# Editing a nanobody against the methyltransferase RsmD

The surface this nanobody covers is mostly loops, bordered by parts of helices and strands, where exposed backbone lies among acidic and basic side chains. It belongs to RsmD, the 16S rRNA (guanine(966)-N(2))-methyltransferase, here from Chloroflexota. Every structure and outcome below is computed, and none is measured.

Target sequence: MTAQGGTLRIIAGDHRGRRIAVPPAGTRPMTDRVRESLFGVLEPRIVGARFADLCAGSGAVGIEALSRGAVHALFVERSRDAVAIIQANLLALKLTERATLQGADALVALDAPGASFDLIVADPPYDDAALAEGILARCAAPGGPLADEGLLALTGRTRPGNLPLALPEGLRCVRTLIYGDSCVDLMERTEITRAEVGNE

Starting nanobody: DVQLVESGGGLVQPGGSLRLSCAASESISSRSSYAWYRQGPGEQRELVAVIYGNGDTYYADSVKGRFTISRDNAKNMVYLLMSNLRPEDTAVYYCNRRFRGPWGQGTQVTVSS

Modelled complex:
């Protein structure tokens, strides 16, 4: 392991000020500024939320959610080194009883029977369009892992001209947060009025 | 947008019980989460209880063991059974679909000797 990733701090809640380990360079951690801004937007939704941290890296996002009152957080990460770091961080903060950690592909985790989350934050590698598209498709699907009232936050590169993210039917973007060359799109499920009301 | 109307509030003595009802104007989706909130005098609205689409529940620490949220989808109703009421439970209680819609008028619960 290269131990050169450093640490991040937990910004608010029960673990405010505690520091966690970060995976080495080559994993792009969400900065303190971006996490603070995102969680300011998410704040009305955190208490009581079933939370998923996809492509979790250090687990900073899911840990912040737990610190602020999420009832449970799923952490999903493919990298063995990152999984080990997430496990160590959860143990150090005594959060293992409120967390599920899966060393798995994010799409496999989202396909689990009965999965339902009020908040999903996904930070896929920017060059992995298939993973981002797979996350979008699953969150858009009726009966899928994003609860009907849930919110998906998906990180990505800021698009030229601030063009909207192309979305599958079933999702709509409610806000885009821009941080230089990266952004976070916030999306919720749409209501399919004709299919749900008139033609069933 | 489903409109939700709260009822069942009133004056009750400490230690008493009360059942609040939340009537939906349209069918309640079995996948949707519903919640009760409350707002005491001069306070911010706070989450009290959630019933998730799968039937699981969440309760604020201040009400755990005393309040029970439930739903009856056939009747388009969500309920909050409040037991062992305390003066600090005095508030206007609101039912809402989580993360959606404007607030209704609520129903007043007053716990007083």
């Amino acid at each position: 392991m290269t131990a050169q990733g450093g640490t991040l701090r937990i910004i608010a809640g029960d673990h405010r000020g505690r520091r966690i380990a970060v995976p080495p360079a080559g994993t792009r951690p969400m900065t303190d500024r971006v996490r603070e801004s995102l969680f300011g937007v998410l704040e009305p939704r955190i208490v009581g939320a079933r939370f998923a941290d996809l492509c979790a890296g250090s687990g900073a996002v899911g840990i912040e959610a737990l610190s602020r009152g999420a009832v449970h957080a799923l952490f999903v990460e493919r990298s063995r080194d990152a999984v080990a770091i997430i496990q160590a961080n959860l143990l150090a903060l005594k959060l293992t009883e409120r967390a599920t950690l899966q060393g798995a592909d994010a799409l496999v985790a989202l396909d689990a029977p009965g999965a339902s989350f009020d908040l999903i934050v996904a930070d896929p590698p920017y060059d992995d369009a298939a993973l981002a598209e797979g996350i979008l498709a699953r969150c858009a699907a009726p009966g899928g892992p994003l609860a009907d009232e849930g919110l998906l936050a998906l990180t990505g590169r800021t698009r030229p001209g601030n063009l909207p993210l192309a979305l599958p039917e079933g999702l709509r973007c409610v806000r885009t947060l821009i941080y230089g060359d990266s952004c976070v799109d916030l999306m919720e499920r749409t209501e399919i009025t004709r299919a749900e009301v008139g033609n069933e | 947008d489903v409109q939700l109307v709260e009822s069942g509030g009133g004056l009750v003595q400490p230690g008493g019980s009360l059942r609040l009802s939340c009537a939906a104007s349209e069918s309640i989706s079995s996948r949707s989460s519903y919640a009760w909130y409350r707002q005491g005098p001069g306070e911010q609205r706070e989450l009290v209880a959630v019933i998730y689409g799968n039937g699981d529940t969440y309760y604020a620490d201040s009400v755990k063991g005393r309040f029970t949220i439930s739903r009856d989808n056939a009747k388009n109703m969500v309920y909050l059974l409040m037991s062992n009421l305390r003066p600090e439970d005095t508030a206007v209680y609101y039912c809402n679909r989580r993360f959606r819609g404007p607030w209704g008028q609520g129903t007043q619960v007053t716990v007083s000797s």

Numbering runs sequentially along each chain and follows no antibody scheme. Residues belong to the binder unless identified as the target's. At the start, CDR1 meets target D148 and E149, CDR2 lies against target V47, G48 and R50, and CDR3 reaches target R45, V47, E149 and E191.

## Steps

Step 1. S33T/F99N is expected to enhance affinity over the starting design, and both edits carry forward. In CDR1, T33 keeps the serine's backbone hydrogen bond to target E149. In CDR3, F99 rests against target R45 and E149, whereas N99 hydrogen-bonds to the backbone of target P44. Nearby, R98 gains a bond to the backbone of target R45. A small amide may suit this exposed backbone better than a phenyl ring, though the two edits cannot be judged separately.

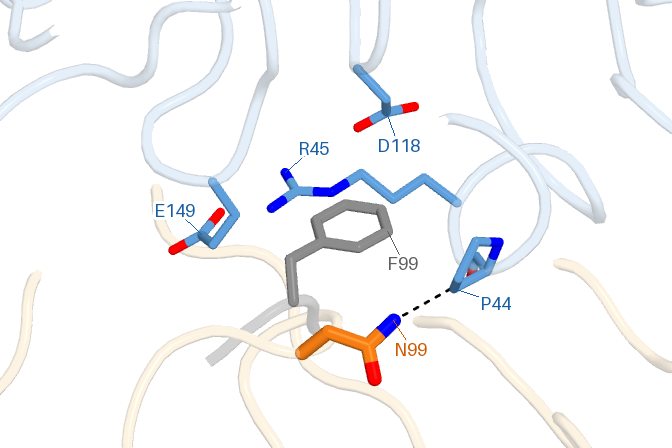
F99N, with the old side chain in gray, the new one in orange, and target P44, R45, D118 and E149 in blue. Each close-up shows one of several predicted models, with close polar atoms joined by dashes; the discussion ignores those that don't recur across predictions.

Step 2. With Y52K/Y58F in CDR2, the nanobody is expected to be a much weaker binder than the best design so far. Y52 ordinarily hydrogen-bonds to the backbone of target G48 and leans on target R50, while Y58 covers target V47, G48 and V71. The variant cannot be placed reliably, so its contacts are unknown. A lysine beside target R50 plausibly brings repulsion as well as removing the ring.

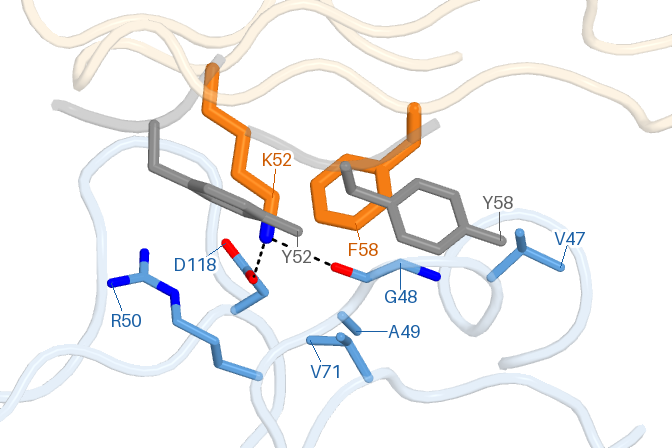
Y52K/Y58F beside target V47, G48, R50 and V71.

Step 3. G53S/R98L is expected to give a stronger binder, which becomes the best design so far. S53 in CDR2 hydrogen-bonds to target S116, where glycine has no lasting contact. In CDR3, the arginine's bonds to the backbone of target R45 and V47 give way to leucine packing against target G48, A49 and D118. The nanobody shifts, so that R31 bonds to the backbone of target G144 and D148 while Y58 leaves target V47 and G48. Either edit, or the new seating, could account for the gain.

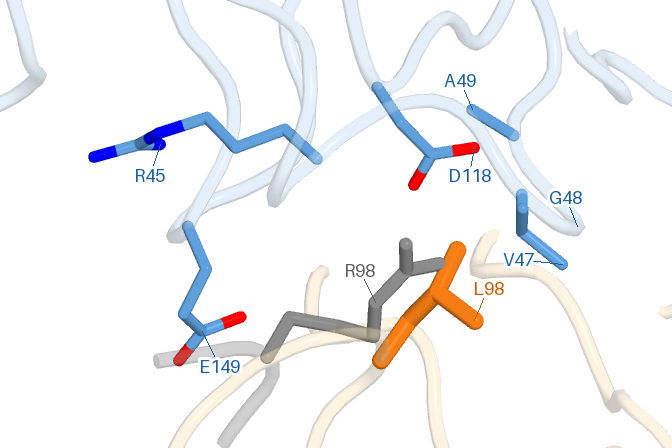
R98L among target R45, V47, G48, A49 and D118.

Step 4. The CDR1 edits R31M/T33V are expected to reduce affinity and are dropped. Methionine still lies against target D148 but lacks R31's bonds to the backbone of target G144 and D148. Valine resembles threonine in shape, yet has no hydroxyl for the bond T33 now makes to target D118, and only grazes that residue. S53 also loses its bond to target S116. This suggests that hydrophobic contact is a poor substitute for hydrogen bonding here.

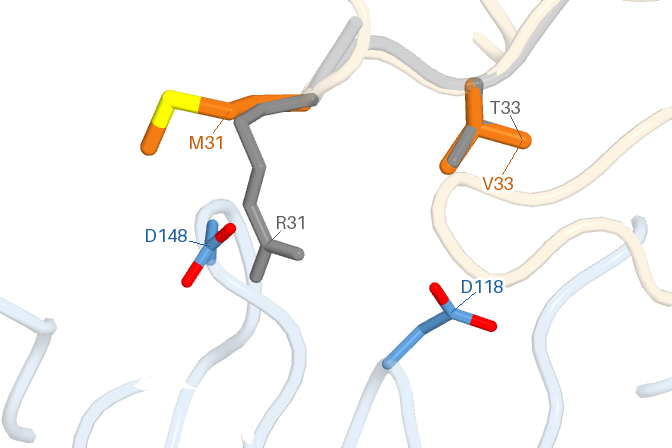
R31M/T33V near target D118 and D148, with the old binder laid onto the new pose.

Step 5. S29Y/Y52V is expected to reduce affinity sharply. The edits remove the CDR1 serine that hydrogen-bonds to target D148 and the tyrosine that engages target G48 and R50, and no dependable binding mode emerges. Valine is short and nonpolar, so it probably can neither fill the ring's place nor bond to the target backbone.

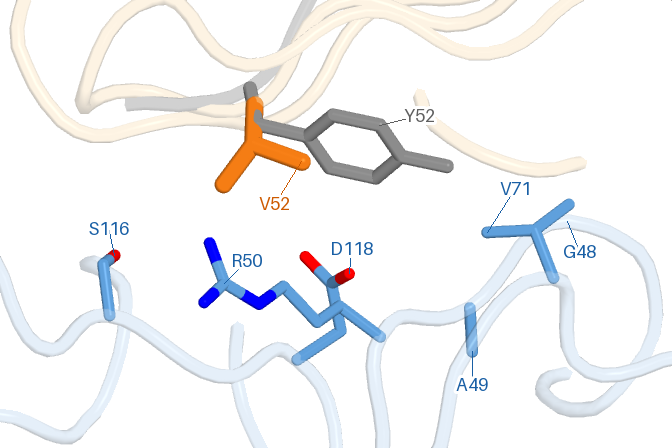
Y52V next to target G48, A49 and R50.

Step 6. The N54L/R97G variant is expected to be a far weaker binder. In the best design so far, N54 in CDR2 bonds to the backbone of target G114 and touches target S116, while R97 in CDR3 forms a salt bridge with target E149. The variant's position on the target is uncertain. Losing the salt bridge is a likely cost, although leucine also gives up a polar side chain.

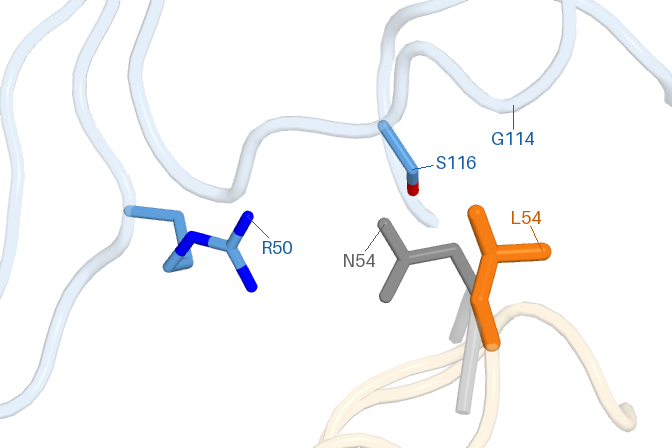
N54L with target R50, G114 and S116.

Step 7. S32H/Y52N is expected to reduce affinity greatly. Beforehand, S32 in CDR1 hydrogen-bonds to target E149 and Y52 sits against target G48 and R50; afterwards, the complex is too uncertain to read. Histidine may crowd the serine's site. Asparagine can donate a hydrogen bond, but may lack the reach and broad face of tyrosine.

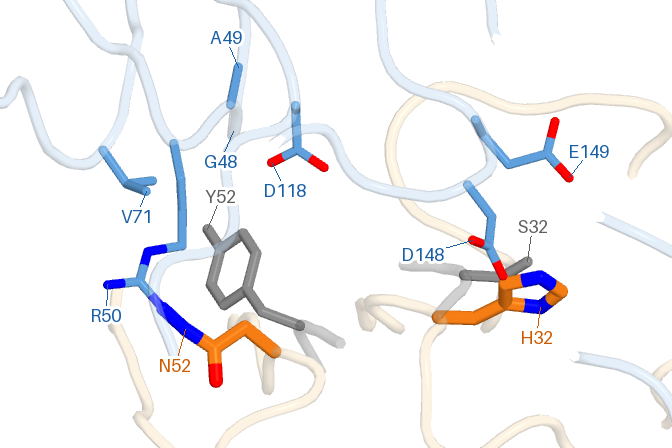
S32H/Y52N with target G48, R50, D148 and E149.

Step 8. S29Y/Y52H is expected to make a weaker binder and is not kept. Y29 lies against target D148 and R194 in place of the serine's hydrogen bond, and L98 loses contact with target D118. H52 preserves the bond to the backbone of target G48 and the contact with target R50. This variant differs from that of step 5 only at position 52 and fares less badly, which suggests that a ring able to donate a hydrogen bond suits the site better than valine.

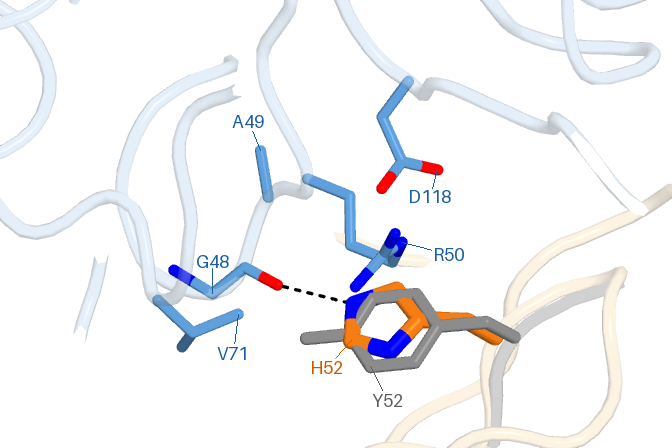
Y52H beside target G48, A49 and R50.

Step 9. Y34M/N54D is expected to enhance affinity, and both edits join the best design so far. D54 forms a salt bridge with target R50, replacing the asparagine's contacts with target G114 and S116. Y52 stops packing against target G48 but keeps its hydrogen bond. The new charge pair is the most evident explanation. Position 34 in CDR1 has no persistent target contact before or after, so the contacts cannot explain any share it has.

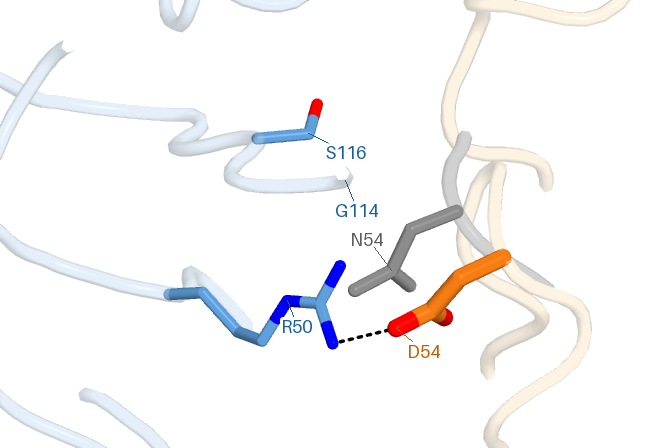
N54D near target R50, G114 and S116.

Step 10. With V50W/R97K, the design is expected to be a much weaker binder. V50 in CDR2 only brushes target G48, and R97 both packs and pairs with target E149. The variant has no trustworthy placement. Tryptophan may be too large for the space, or lysine may fail to reproduce the geometry of arginine's flat guanidinium group despite having the same charge.

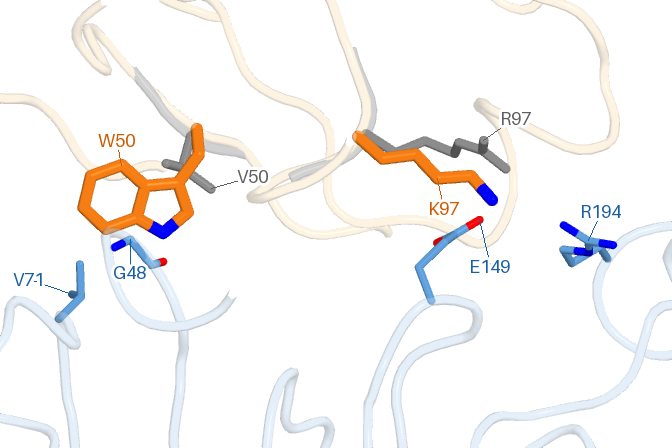
V50W/R97K near target G48, V71, E149 and R194, with the variant laid onto the earlier design's pose.

Step 11. Y52F/R100G is expected to reduce affinity steeply. Phenylalanine keeps the ring but lacks the hydroxyl for bonding to the backbone of target G48. Glycine removes a CDR3 arginine that forms a salt bridge with target E188 and bonds to the backbone of target E149. No reliable complex results, and either loss could be responsible.

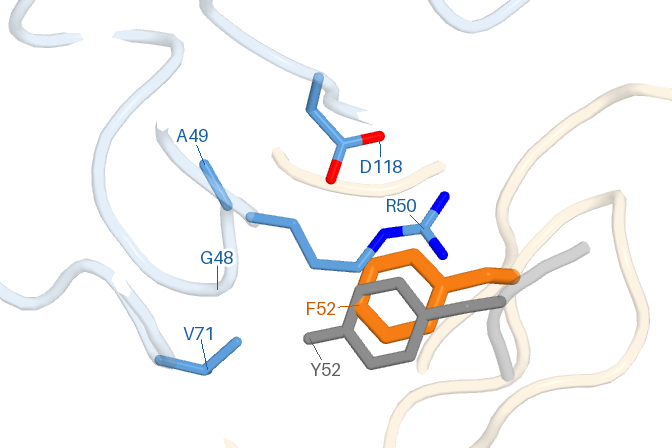
Y52F with target G48, R50 and V71.

Step 12. R31L/Y52S is expected to yield a far weaker binder. In the best design so far, R31 runs along a target loop, bonding to the backbone of P142, G144 and D148 there and resting on its G143. The variant's contacts cannot be assigned with confidence. Leucine's side chain donates no hydrogen bonds, and serine is probably too short to span target G48 and R50 as Y52 does.

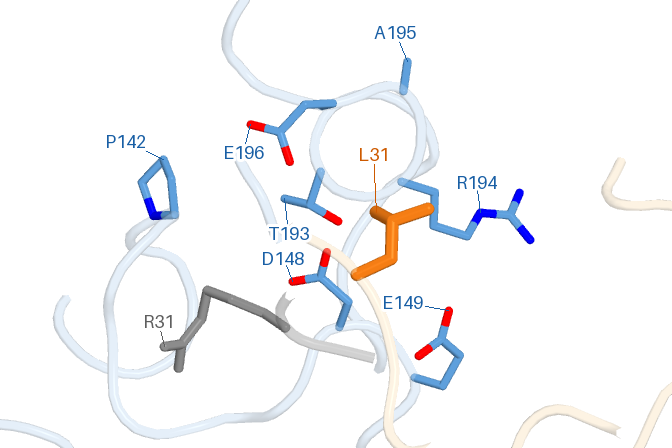
R31L near target P142, D148 and R194, with the variant laid onto the earlier design's pose.

Step 13. The CDR3 edits N99T/R100H are expected to reduce affinity by a wide margin. N99 by now bonds to the backbone of target R45 and V47, whereas T99 instead rests against target E149. H100 gives up the arginine's hold on target E149 and E188 and merely skims target P44. R31 also loses its contacts with target P142, G143 and G144, suggesting that the disturbance spreads to CDR1.

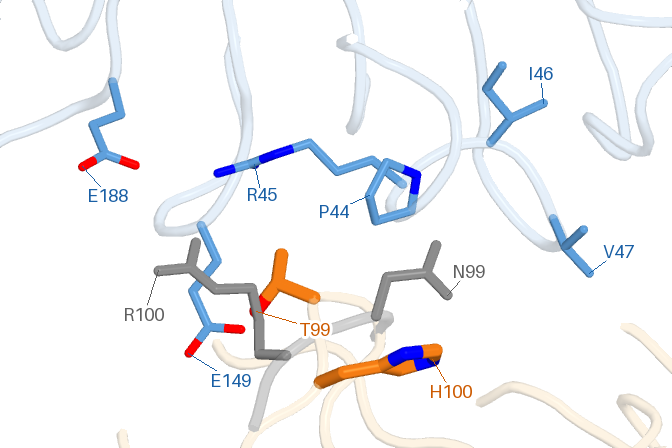
N99T/R100H among target P44, R45, V47, E149 and E188.

Step 14. The S27W/N99D variant is expected to be a much weaker binder. S27 in CDR1 hardly reaches target R194, and tryptophan finds no stable contact. D99 loses the asparagine's bonds to the target backbone and just grazes target P44, while S32 loses its bond to target E149. Aspartate matches asparagine in size but lacks its donor group, which this stretch of backbone probably requires, although the tryptophan may contribute too.

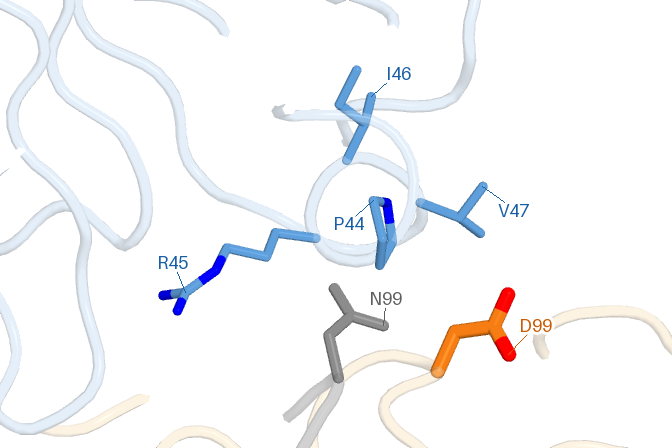
N99D beside target P44, R45, I46 and V47.

Step 15. D54K/L98Y is expected to reduce affinity greatly. K54 gives up the salt bridge with target R50 and bonds to the backbone of target G114. Y98 still touches target D118, but swaps the leucine's other packing for bonds to the backbone of target R45, V47 and A49. The nanobody moves: R97 gains a salt bridge with target E191, while CDR1 loses bonds to target D118, P142 and D148. The new polar contacts apparently do not repay the reversed charge and altered seating.

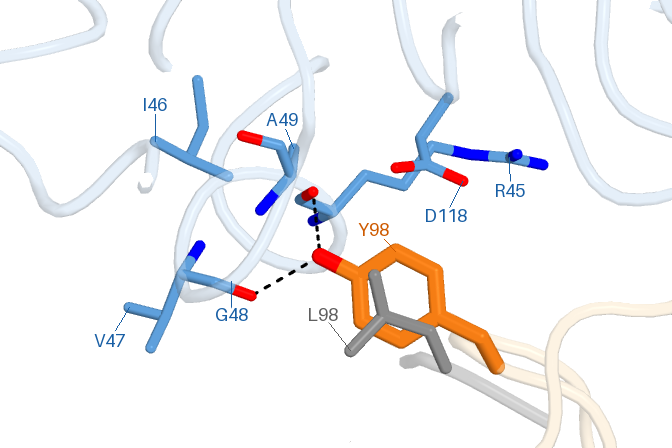
L98Y among target R45, V47, A49 and D118.

Step 16. R31K/S53G is expected to give a weaker binder. Lysine keeps the positive charge but loses R31's bonds to the target backbone, making only glancing contact with target G143, A147 and D148. Glycine removes the bond to target S116. Both losses may count, and charge alone seems insufficient to maintain the contacts at position 31.

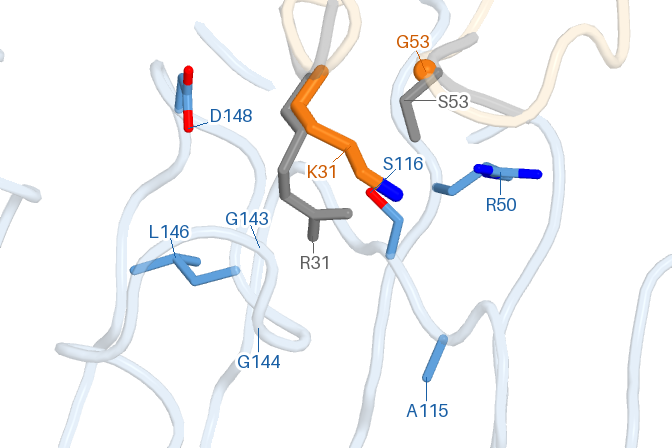
R31K/S53G with target S116, G143, G144 and D148.

Step 17. With Y52D/Y58E, the nanobody is expected to be a far weaker binder than the best design so far. Before the edits, Y52 bonds to the backbone of target G48 and rests on target R50, while Y58 lies against target V71. Where the variant sits is unclear. Aspartate could in principle pair with target R50, but it offers neither a ring nor a donor group, and a charged glutamate is probably a poor partner for the nonpolar target V71.

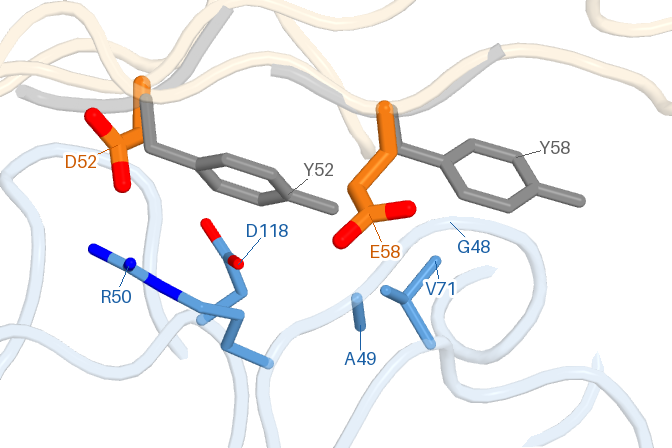
Y52D/Y58E near target G48, R50 and V71, with the variant laid onto the earlier design's pose.

## Final design

The best design overall comes from step 9 and carries S33T/Y34M/G53S/N54D/R98L/F99N. It is expected to be a much stronger binder than the starting nanobody, and its interface is predicted with confidence.

Final sequence: DVQLVESGGGLVQPGGSLRLSCAASESISSRSTMAWYRQGPGEQRELVAVIYSDGDTYYADSVKGRFTISRDNAKNMVYLLMSNLRPEDTAVYYCNRLNRGPWGQGTQVTVSS

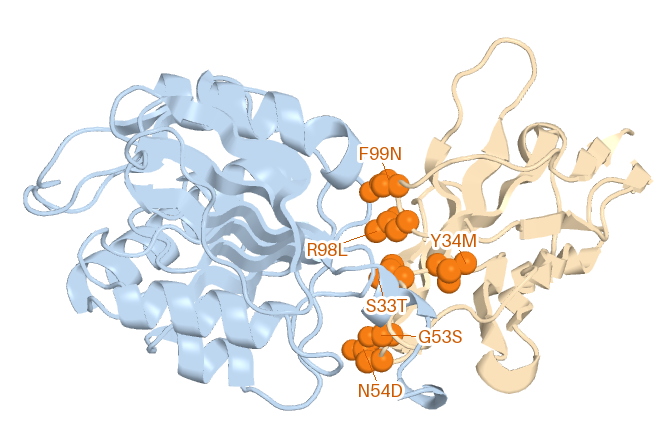
The whole final complex, with the target in pale blue, the binder in pale orange and the side chains that differ from the start as orange spheres.

## What this target wants from a binder

The predictions favor hydrogen-bond donors that reach the target's exposed backbone: R31 at target P142 and G144, Y52 at target G48, and N99 at target R45 and V47. Position 52 appears to need both a ring and a donor, as histidine is the only replacement tried that retains a well-defined complex.

They also favor matched charges, with D54 facing target R50, R97 facing target E149 and R100 facing target E188. The small hydroxyl residues S29, S32, T33 and S53 suit target D148, E149, D118 and S116 respectively. Nonpolar contact comes from L98 over target G48 and A49, Y58 on target V71 and framework L47 on target V47.

The predictions disfavor removing these donors, placing lysine near target R50, and assuming that similar residues are interchangeable, such as lysine for arginine or aspartate for asparagine. Extra hydrogen bonds may not be enough when the nanobody gives up other contacts to form them. Because the edits come in pairs, these preferences for individual positions remain inferences.